The target was a TfoX N-terminal domain-containing protein from Actinomycetes.

Target sequence: MAYDEVLADRAWERLEADGVTAKKMFGAIIFLFQGNTLACIYEEGLMVRVGPEGMDEALAKTGARPYVFRGKEQKSWVVIDEETLDDDVLDFWLRFAMEITAGLPPK

Starting minibinder sequence: GEEDRWVELEGTGFSLEEFAIFAYFGVREYLPDFSPAQVDEVVVRLKRYFSEHQPVVTEAEFLRAMRAIAREVQ

Here is the predicted structure of the unmutated complex.
């Protein structure tokens, strides 16, 4: 079991009307806006793009931690504990990620 | 710059950073007995291979390349 399918469905319901696409790859589901990854649902929960400028604000929220890849904290990505993801918290993180991602050049 | 390079996978363009993260998920799933150092090496080689080809890549092509690299890394 690679990811929480119920969480993935909840995320998709909040994003599909906004021009987001979803791709299922390697045991994760990846959400993209204009070809840029805004979020994914994977084994450890929800990962969202916050960008370098949004990192301090993001880490001030309960349940957020930097994504660590190969021992290095990623400057643009946080992971959100599934235990904190009630509807309001999920809405917040997906809107936060969408705003950051919409600021990127389309691919 | 290298930050602008990307890999197209199943019709979706990923930056090299994004590709490395998602390749890591795939390598861990399909090579669960590899050590962290071996997983890192496979991911590095996958990044190099696919970034050099300006590629459109399928999951099957990814898995084929991953397995070929894995034989060399073992």
């Amino acid at each position: 079991m690679a990811y929480d399918e119920v969480l993935a469905d909840r995320a998709w319901e909040r994003l599909e009307a906004d021009g987001v696409t979803a791709k299922k790859m390697f045991g994760a589901i990846i959400f993209l806006f204009q070809g840029n990854t805004l979020a994914c649902i994977y084994e450890e929960g929800l990962m969202v793009r916050v960008g370098p400028e949004g990192m301090d604000e993001a880490l001030a929220k309960t349940g957020a931690r930097p994504y660590v890849f190969r021992g290095k904290e990623q400057k643009s990505w946080v992971v959100i504990d599934e235990e904190t993801l009630d509807d309001d918290v999920l809405d917040f993180w997906l809107r936060f990620a969408m705003e950051i991602t919409a600021g990127l050049p389309p691919k | 710059g290298e930050e602008d390079r990307w890999v197209e996978l199943e019709g979706t363009g990923f930056s090299l950073e994004e590709f490395a993260i998602f390749a890591y998920f795939g390598v861990r799933e399909y090579l669960p007995d590899f050590s962290p150092a071996q997983v890192d090496e496979v991911v590095v080689r996958l990044k190099r291979y696919f970034s050099e080809h300006q590629p459109v890549v399928t999951e099957a092509e990814f898995l084929r390349a991953m397995r070929a690299i894995a034989r060399e890394v073992q």

All structures and binding outcomes were predicted by computation, and none was measured experimentally.

## Variant 1: p.Thr12Glu

Binder Thr12, in the second strand, lay against target Lys23 and Leu32. Relative to the starting design, p.Thr12Glu did essentially nothing to predicted binding. Glutamate kept the Lys23 contact and lost Leu32, while the backbone of binder Glu10 gained a hydrogen bond to Lys23, perhaps in compensation. The start remained the working design.

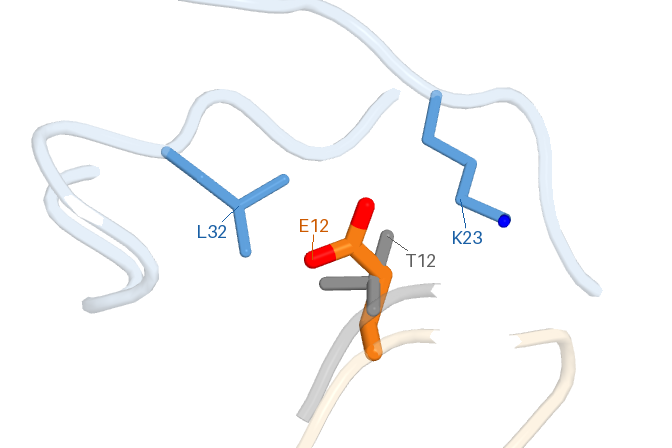
The p.Thr12Glu site, with the old side chain in gray, the new one in orange, and target Lys23 and Leu32 in blue. Dashes in these pictures mark polar contacts in a single prediction; the text goes by what most predictions agree on, which may be fewer bonds.

## Variant 2: p.Leu9Gln + p.Glu17Ser

In the binder's first strand, Leu9 rested on target Met25 and Phe26, while Glu17 in its first helix grazed target Gln74 and Trp77. Carrying both mutations, the binder was predicted to bind far worse than the working design, and it could not be placed reliably. Putting polar glutamine against a hydrophobic patch was a plausible cause, although the two mutations were not separated.

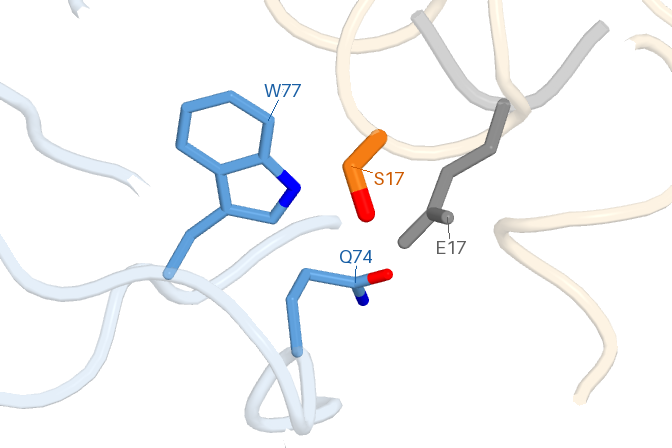
The p.Glu17Ser mutation beside target Gln74 and Trp77.

## Variant 3: p.Phe25Val + p.Tyr30Phe

Two changes were made to the binder's first helix, where Phe25 touched target Ala28 and Tyr42, and Tyr30 touched target Phe26. The computed outcome for binding was no appreciable change, and neither was kept.

Val25 retained only Tyr42, while Phe30 still met Phe26, suggesting that this contact needed no hydroxyl. Binder Glu17 gained a hydrogen bond to target Trp77, and binder Asp40 reached target Phe69, possibly offsetting the lost contact.

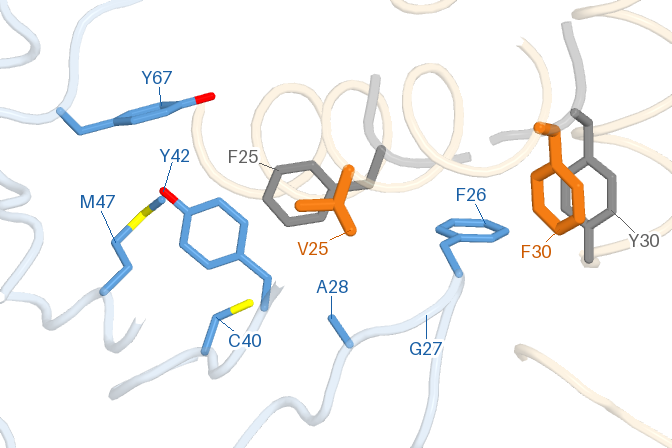
The p.Phe25Val + p.Tyr30Phe pair near target Phe26, Ala28 and Tyr42.

## Variant 4: p.Phe22Thr

Binder Phe22, in the first helix, sat against target Ile30 and Cys40. The binder bearing p.Phe22Thr was expected to stick far worse than the working design. No dependable bound structure emerged, but threonine's hydroxyl was probably a poor match for this nonpolar surface.

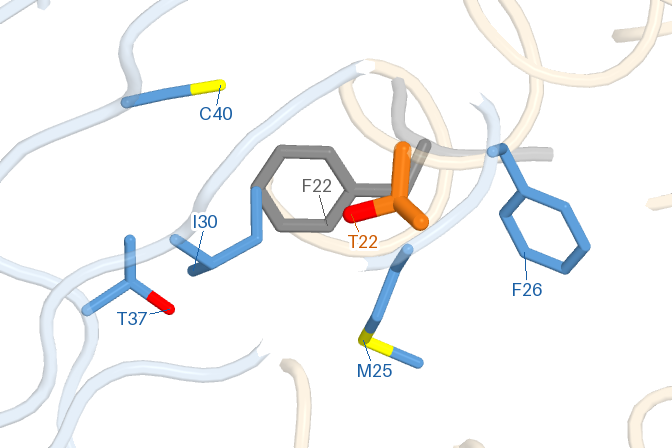
The p.Phe22Thr mutation among target Met25, Phe26, Ile30, Thr37 and Cys40.

## Variant 5: p.Ala20Gln

Also in the first helix, binder Ala20 touched target Phe69. The predicted effect of p.Ala20Gln was to improve binding greatly, and this variant became the working design.

Gln20 still met Phe69, plausibly covering more of the ring. Binder Asp40 gained contact with Phe69 and a hydrogen bond to the backbone of target Arg70, and binder Glu17 gained one to target Trp77. Binder Phe22, Tyr24 and Glu29 each gave up an interaction, so the benefit may have involved a wider adjustment of the interface.

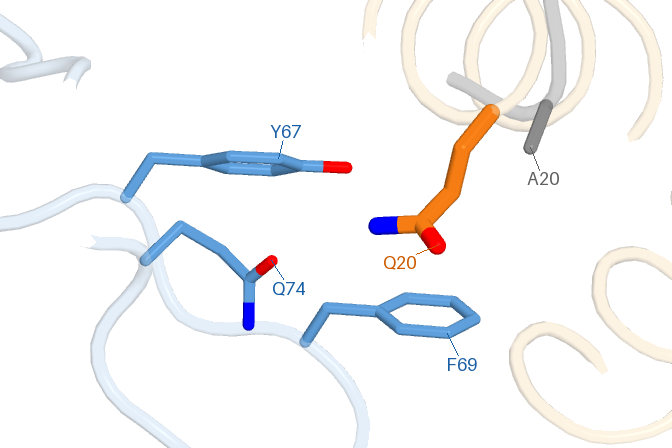
The p.Ala20Gln mutation with target Tyr67, Phe69 and Gln74.

## Variant 6: p.Gln20Glu

The newly adopted Gln20 leaned on target Phe69. With p.Gln20Glu, the binder was modelled as binding worse than the working design.

Glutamate kept Phe69 and formed a salt bridge with target Arg70, but binder Glu17 left target Trp77, and binder Thr12 lost a hydrogen bond to target Lys23. As the two side chains are similar in shape, the cost of partly burying a charge may have outweighed the salt bridge.

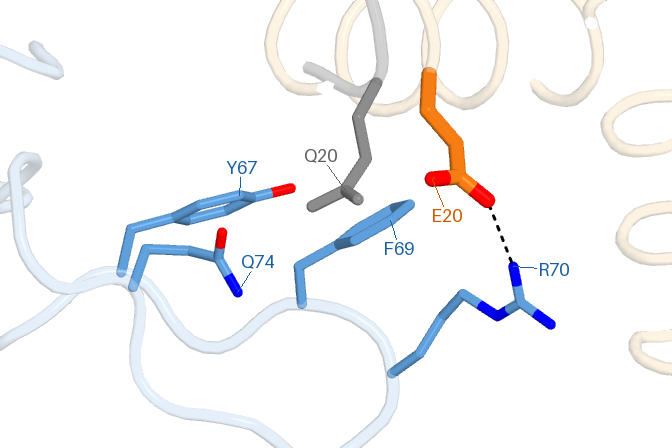
The p.Gln20Glu mutation with target Tyr67, Phe69, Arg70 and Gln74.

## Variant 7: p.Phe25Ile

Isoleucine replaced binder Phe25, whose ring by now contacted target Ala28, Cys40 and Tyr42. The outcome was a decline in predicted binding.

Ile25 kept Ala28 and Tyr42 and reached target Gly27, but lost Cys40. A branched chain probably fitted less well than a flat ring. Valine had been tolerated, though in an earlier design and alongside a second mutation.

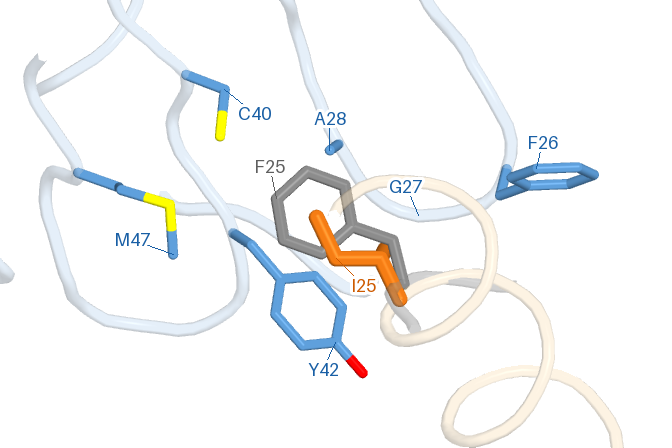
The p.Phe25Ile mutation near target Gly27, Ala28, Cys40 and Tyr42.

## Variant 8: p.Glu29Phe

Binder Glu29, further along the first helix, lay beside target Phe26. The binder bearing p.Glu29Phe was predicted to stick about as well as the working design, which stayed unchanged. The ring kept Phe26 and added target Ala2 and Gly27, while binder Asp40 lost its hydrogen bond to the backbone of target Arg70. These effects may have cancelled.

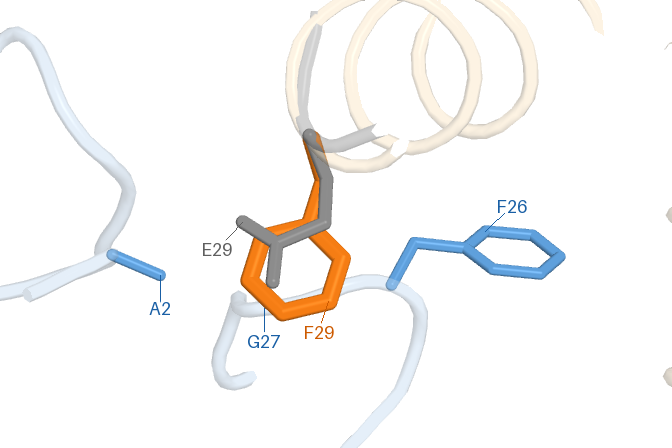
The p.Glu29Phe mutation beside target Ala2, Phe26 and Gly27.

## Variant 9: p.Gly26Val + p.Asp40Tyr

Binder Gly26, in the first helix, only brushed target Phe26. Asp40, in the second, touched target Phe69 and Arg70 and hydrogen-bonded to the latter's backbone. Together, the mutations sharply reduced predicted binding.

Val26 pressed against Phe26, Tyr40 kept both neighbors without the hydrogen bond, and binder Phe25 lost target Ala28 and Cys40. Crowding at position 26, loss of the aspartate, or both could have been responsible.

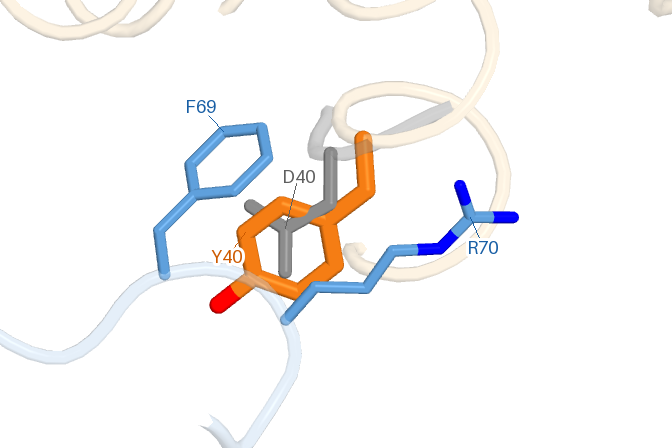
The p.Asp40Tyr mutation with target Phe69 and Arg70.

## Variant 10: p.Leu9Arg

Binder Leu9 made nonpolar contact with target Met25 and Phe26. Carrying p.Leu9Arg, the binder was computed to bind far worse than the working design, and its position on the target became uncertain. Arginine is costly to remove from water, so this result, consistent with the earlier glutamine variant, suggested a need for a hydrophobic side chain here.

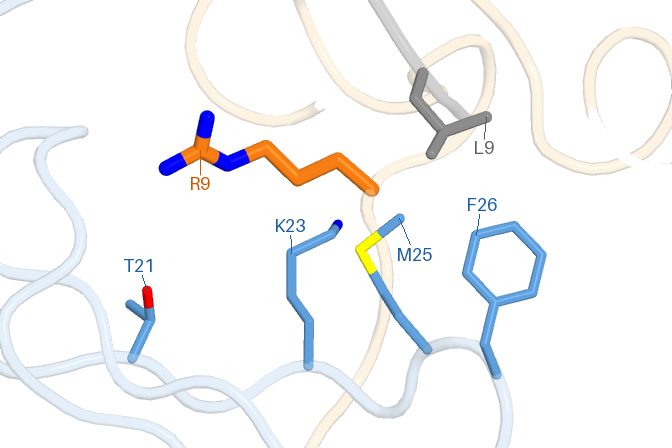
The p.Leu9Arg variant laid onto the earlier design's pose, with target Thr21, Lys23, Met25 and Phe26.

## Variant 11: p.Phe14Tyr + p.Val44Glu

The binder was changed at Phe14, which touched target Met25 from the second strand, and Val44, which touched target Phe69 and Arg70 from the second helix. The predicted outcome was an improvement in binding, and both mutations entered the working design.

Those contacts persisted, while Tyr14 added a hydrogen bond to target Lys23 and Glu44 a salt bridge to Arg70. Binder Gln20 also gained a hydrogen bond to target Tyr67. The polar gains apparently outweighed binder Arg48 approaching the like-charged Arg70, but neither mutation could be credited alone.

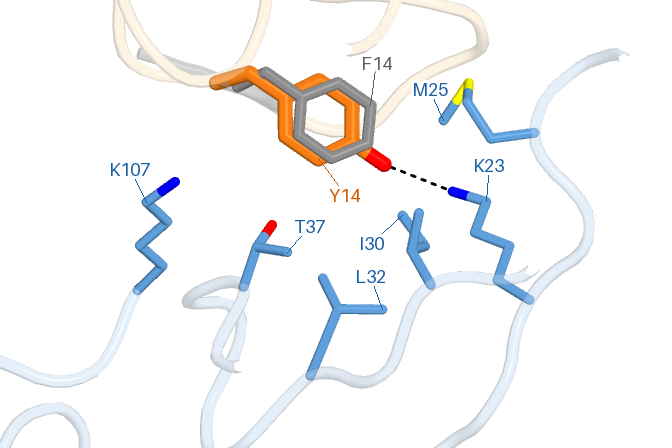
The p.Phe14Tyr mutation near target Lys23, Met25 and Ile30.

## Variant 12: p.Phe25Leu

Binder Phe25 now nestled among target Phe26, Ala28, Cys40 and Tyr42. Bearing p.Phe25Leu, the binder was expected to hold the target less well than the working design. Leucine retained only Cys40 and Tyr42, and hydrogen bonds to target Tyr67 and Gly27 disappeared elsewhere. Hydrophobicity alone seemed insufficient to replace the ring.

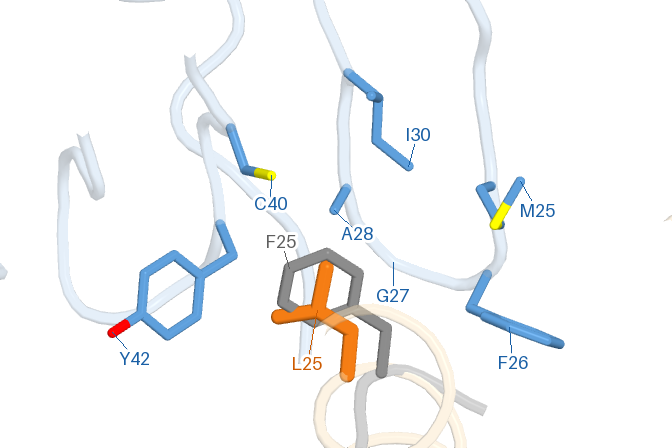
The p.Phe25Leu mutation among target Phe26, Ala28, Cys40 and Tyr42.

## Variant 13: p.Phe25Ile

Isoleucine was tried in the updated working design, replacing the same ring between target Phe26, Ala28, Cys40 and Tyr42. Its computed effect was to reduce binding. Ile25 gained target Gly27 but lost Phe26 and Cys40, and the same hydrogen bonds vanished as with leucine, again suggesting that shape mattered.

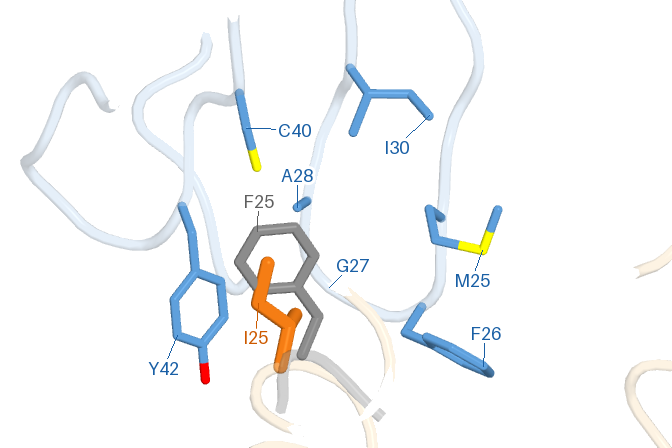
The p.Phe25Ile mutation with target Phe26, Gly27, Ala28, Cys40 and Tyr42.

## Variant 14: p.Gly13Gln

Binder Gly13, in the second strand, hydrogen-bonded through its backbone to target Lys107. Carrying p.Gly13Gln, the binder was predicted to bind like the working design, and glycine stayed. The backbone bond survived and the new side chain found no target partner, which probably explained the indifference.

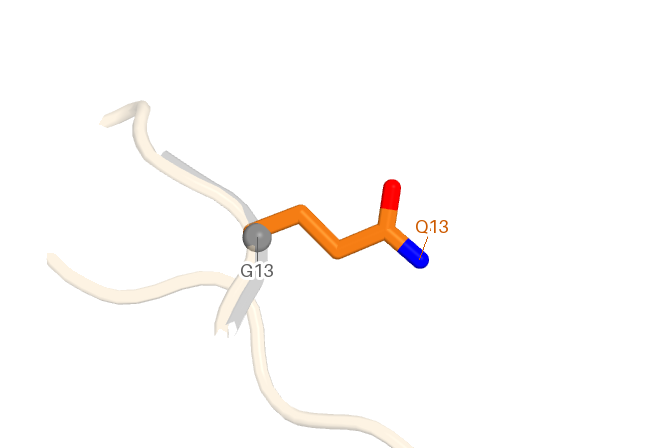
The p.Gly13Gln mutation, with no target residue near enough to be drawn.

## Variant 15: p.Phe22Val

Valine replaced binder Phe22, then in contact with target Met25, Ile30 and Thr37. The outcome was an improvement in modelled binding, and the mutation was carried forward.

Val22 met target Phe26 and Ile30. The backbones of binder Leu9 and Glu10 gained hydrogen bonds to target Lys23, while binder Tyr14 lost Lys23 and Met25. A smaller residue may have let the strands settle differently. Similarly sized threonine had fared badly, which pointed to polarity as its problem, although it was tested in an earlier design.

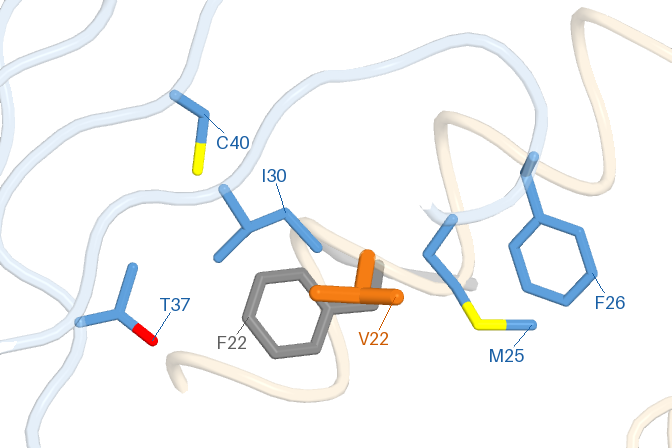
The p.Phe22Val mutation among target Met25, Phe26, Ile30, Thr37 and Cys40.

## Variant 16: p.Gly26Met

Binder Gly26 made only glancing contact with target Phe26. The binder bearing p.Gly26Met was predicted to stick far worse than the working design.

Met26 reached target Met25, but binder Leu9 lost its hold on target Lys23, Met25 and Phe26. Added bulk probably pushed the surfaces apart, a reading that also fitted the earlier variant containing Val26.

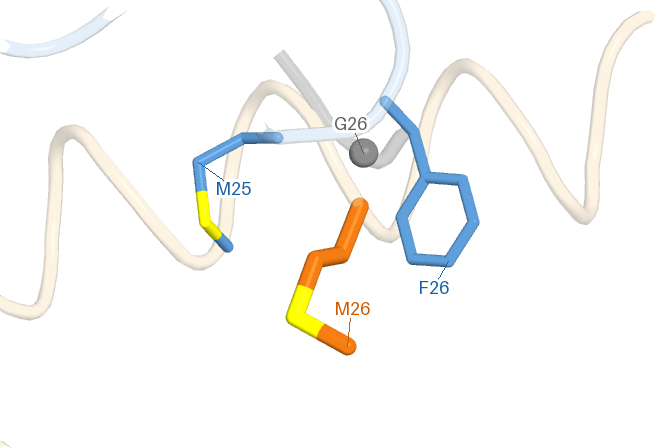
The p.Gly26Met mutation beside target Met25 and Phe26.

## The resulting design and the target's preferences

The best design carried p.Phe14Tyr + p.Ala20Gln + p.Phe22Val + p.Val44Glu and ranked far above the start in predicted binding.

Final sequence: GEEDRWVELEGTGYSLEEFQIVAYFGVREYLPDFSPAQVDEVVERLKRYFSEHQPVVTEAEFLRAMRAIAREVQ

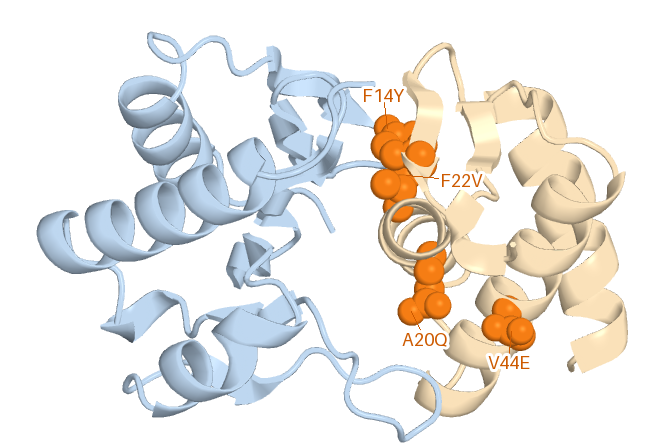
The whole final complex, with the target in pale blue, the binder in pale orange, and side chains that differ from the start as orange spheres.

The predictions favored a closely fitted hydrophobic center. This meant binder Leu9 against target Met25 and Phe26, a compact nonpolar valine at binder position 22 against target Phe26 and Ile30, and an aromatic ring at binder position 25 against target Ala28, Cys40, Tyr42 and Met47. Glycine at binder position 26 appeared to leave room for this fit.

Around that center, they favored polar side chains. Neutral Gln20 of the binder lay on target Phe69 and hydrogen-bonded to Tyr67 and Gln74. Acidic binder residues faced the target's basic ones, with Asp40, Glu41 and Glu44 at Arg70, and Glu18 at Arg49 and Lys107, though none of these was tested alone.

Changes at binder positions 12, 13 and 29 brought no computed gain. The predictions argued against polar or charged residues at 9, a polar one at 22, a negative charge at 20, leucine or isoleucine at 25, and added bulk at 26.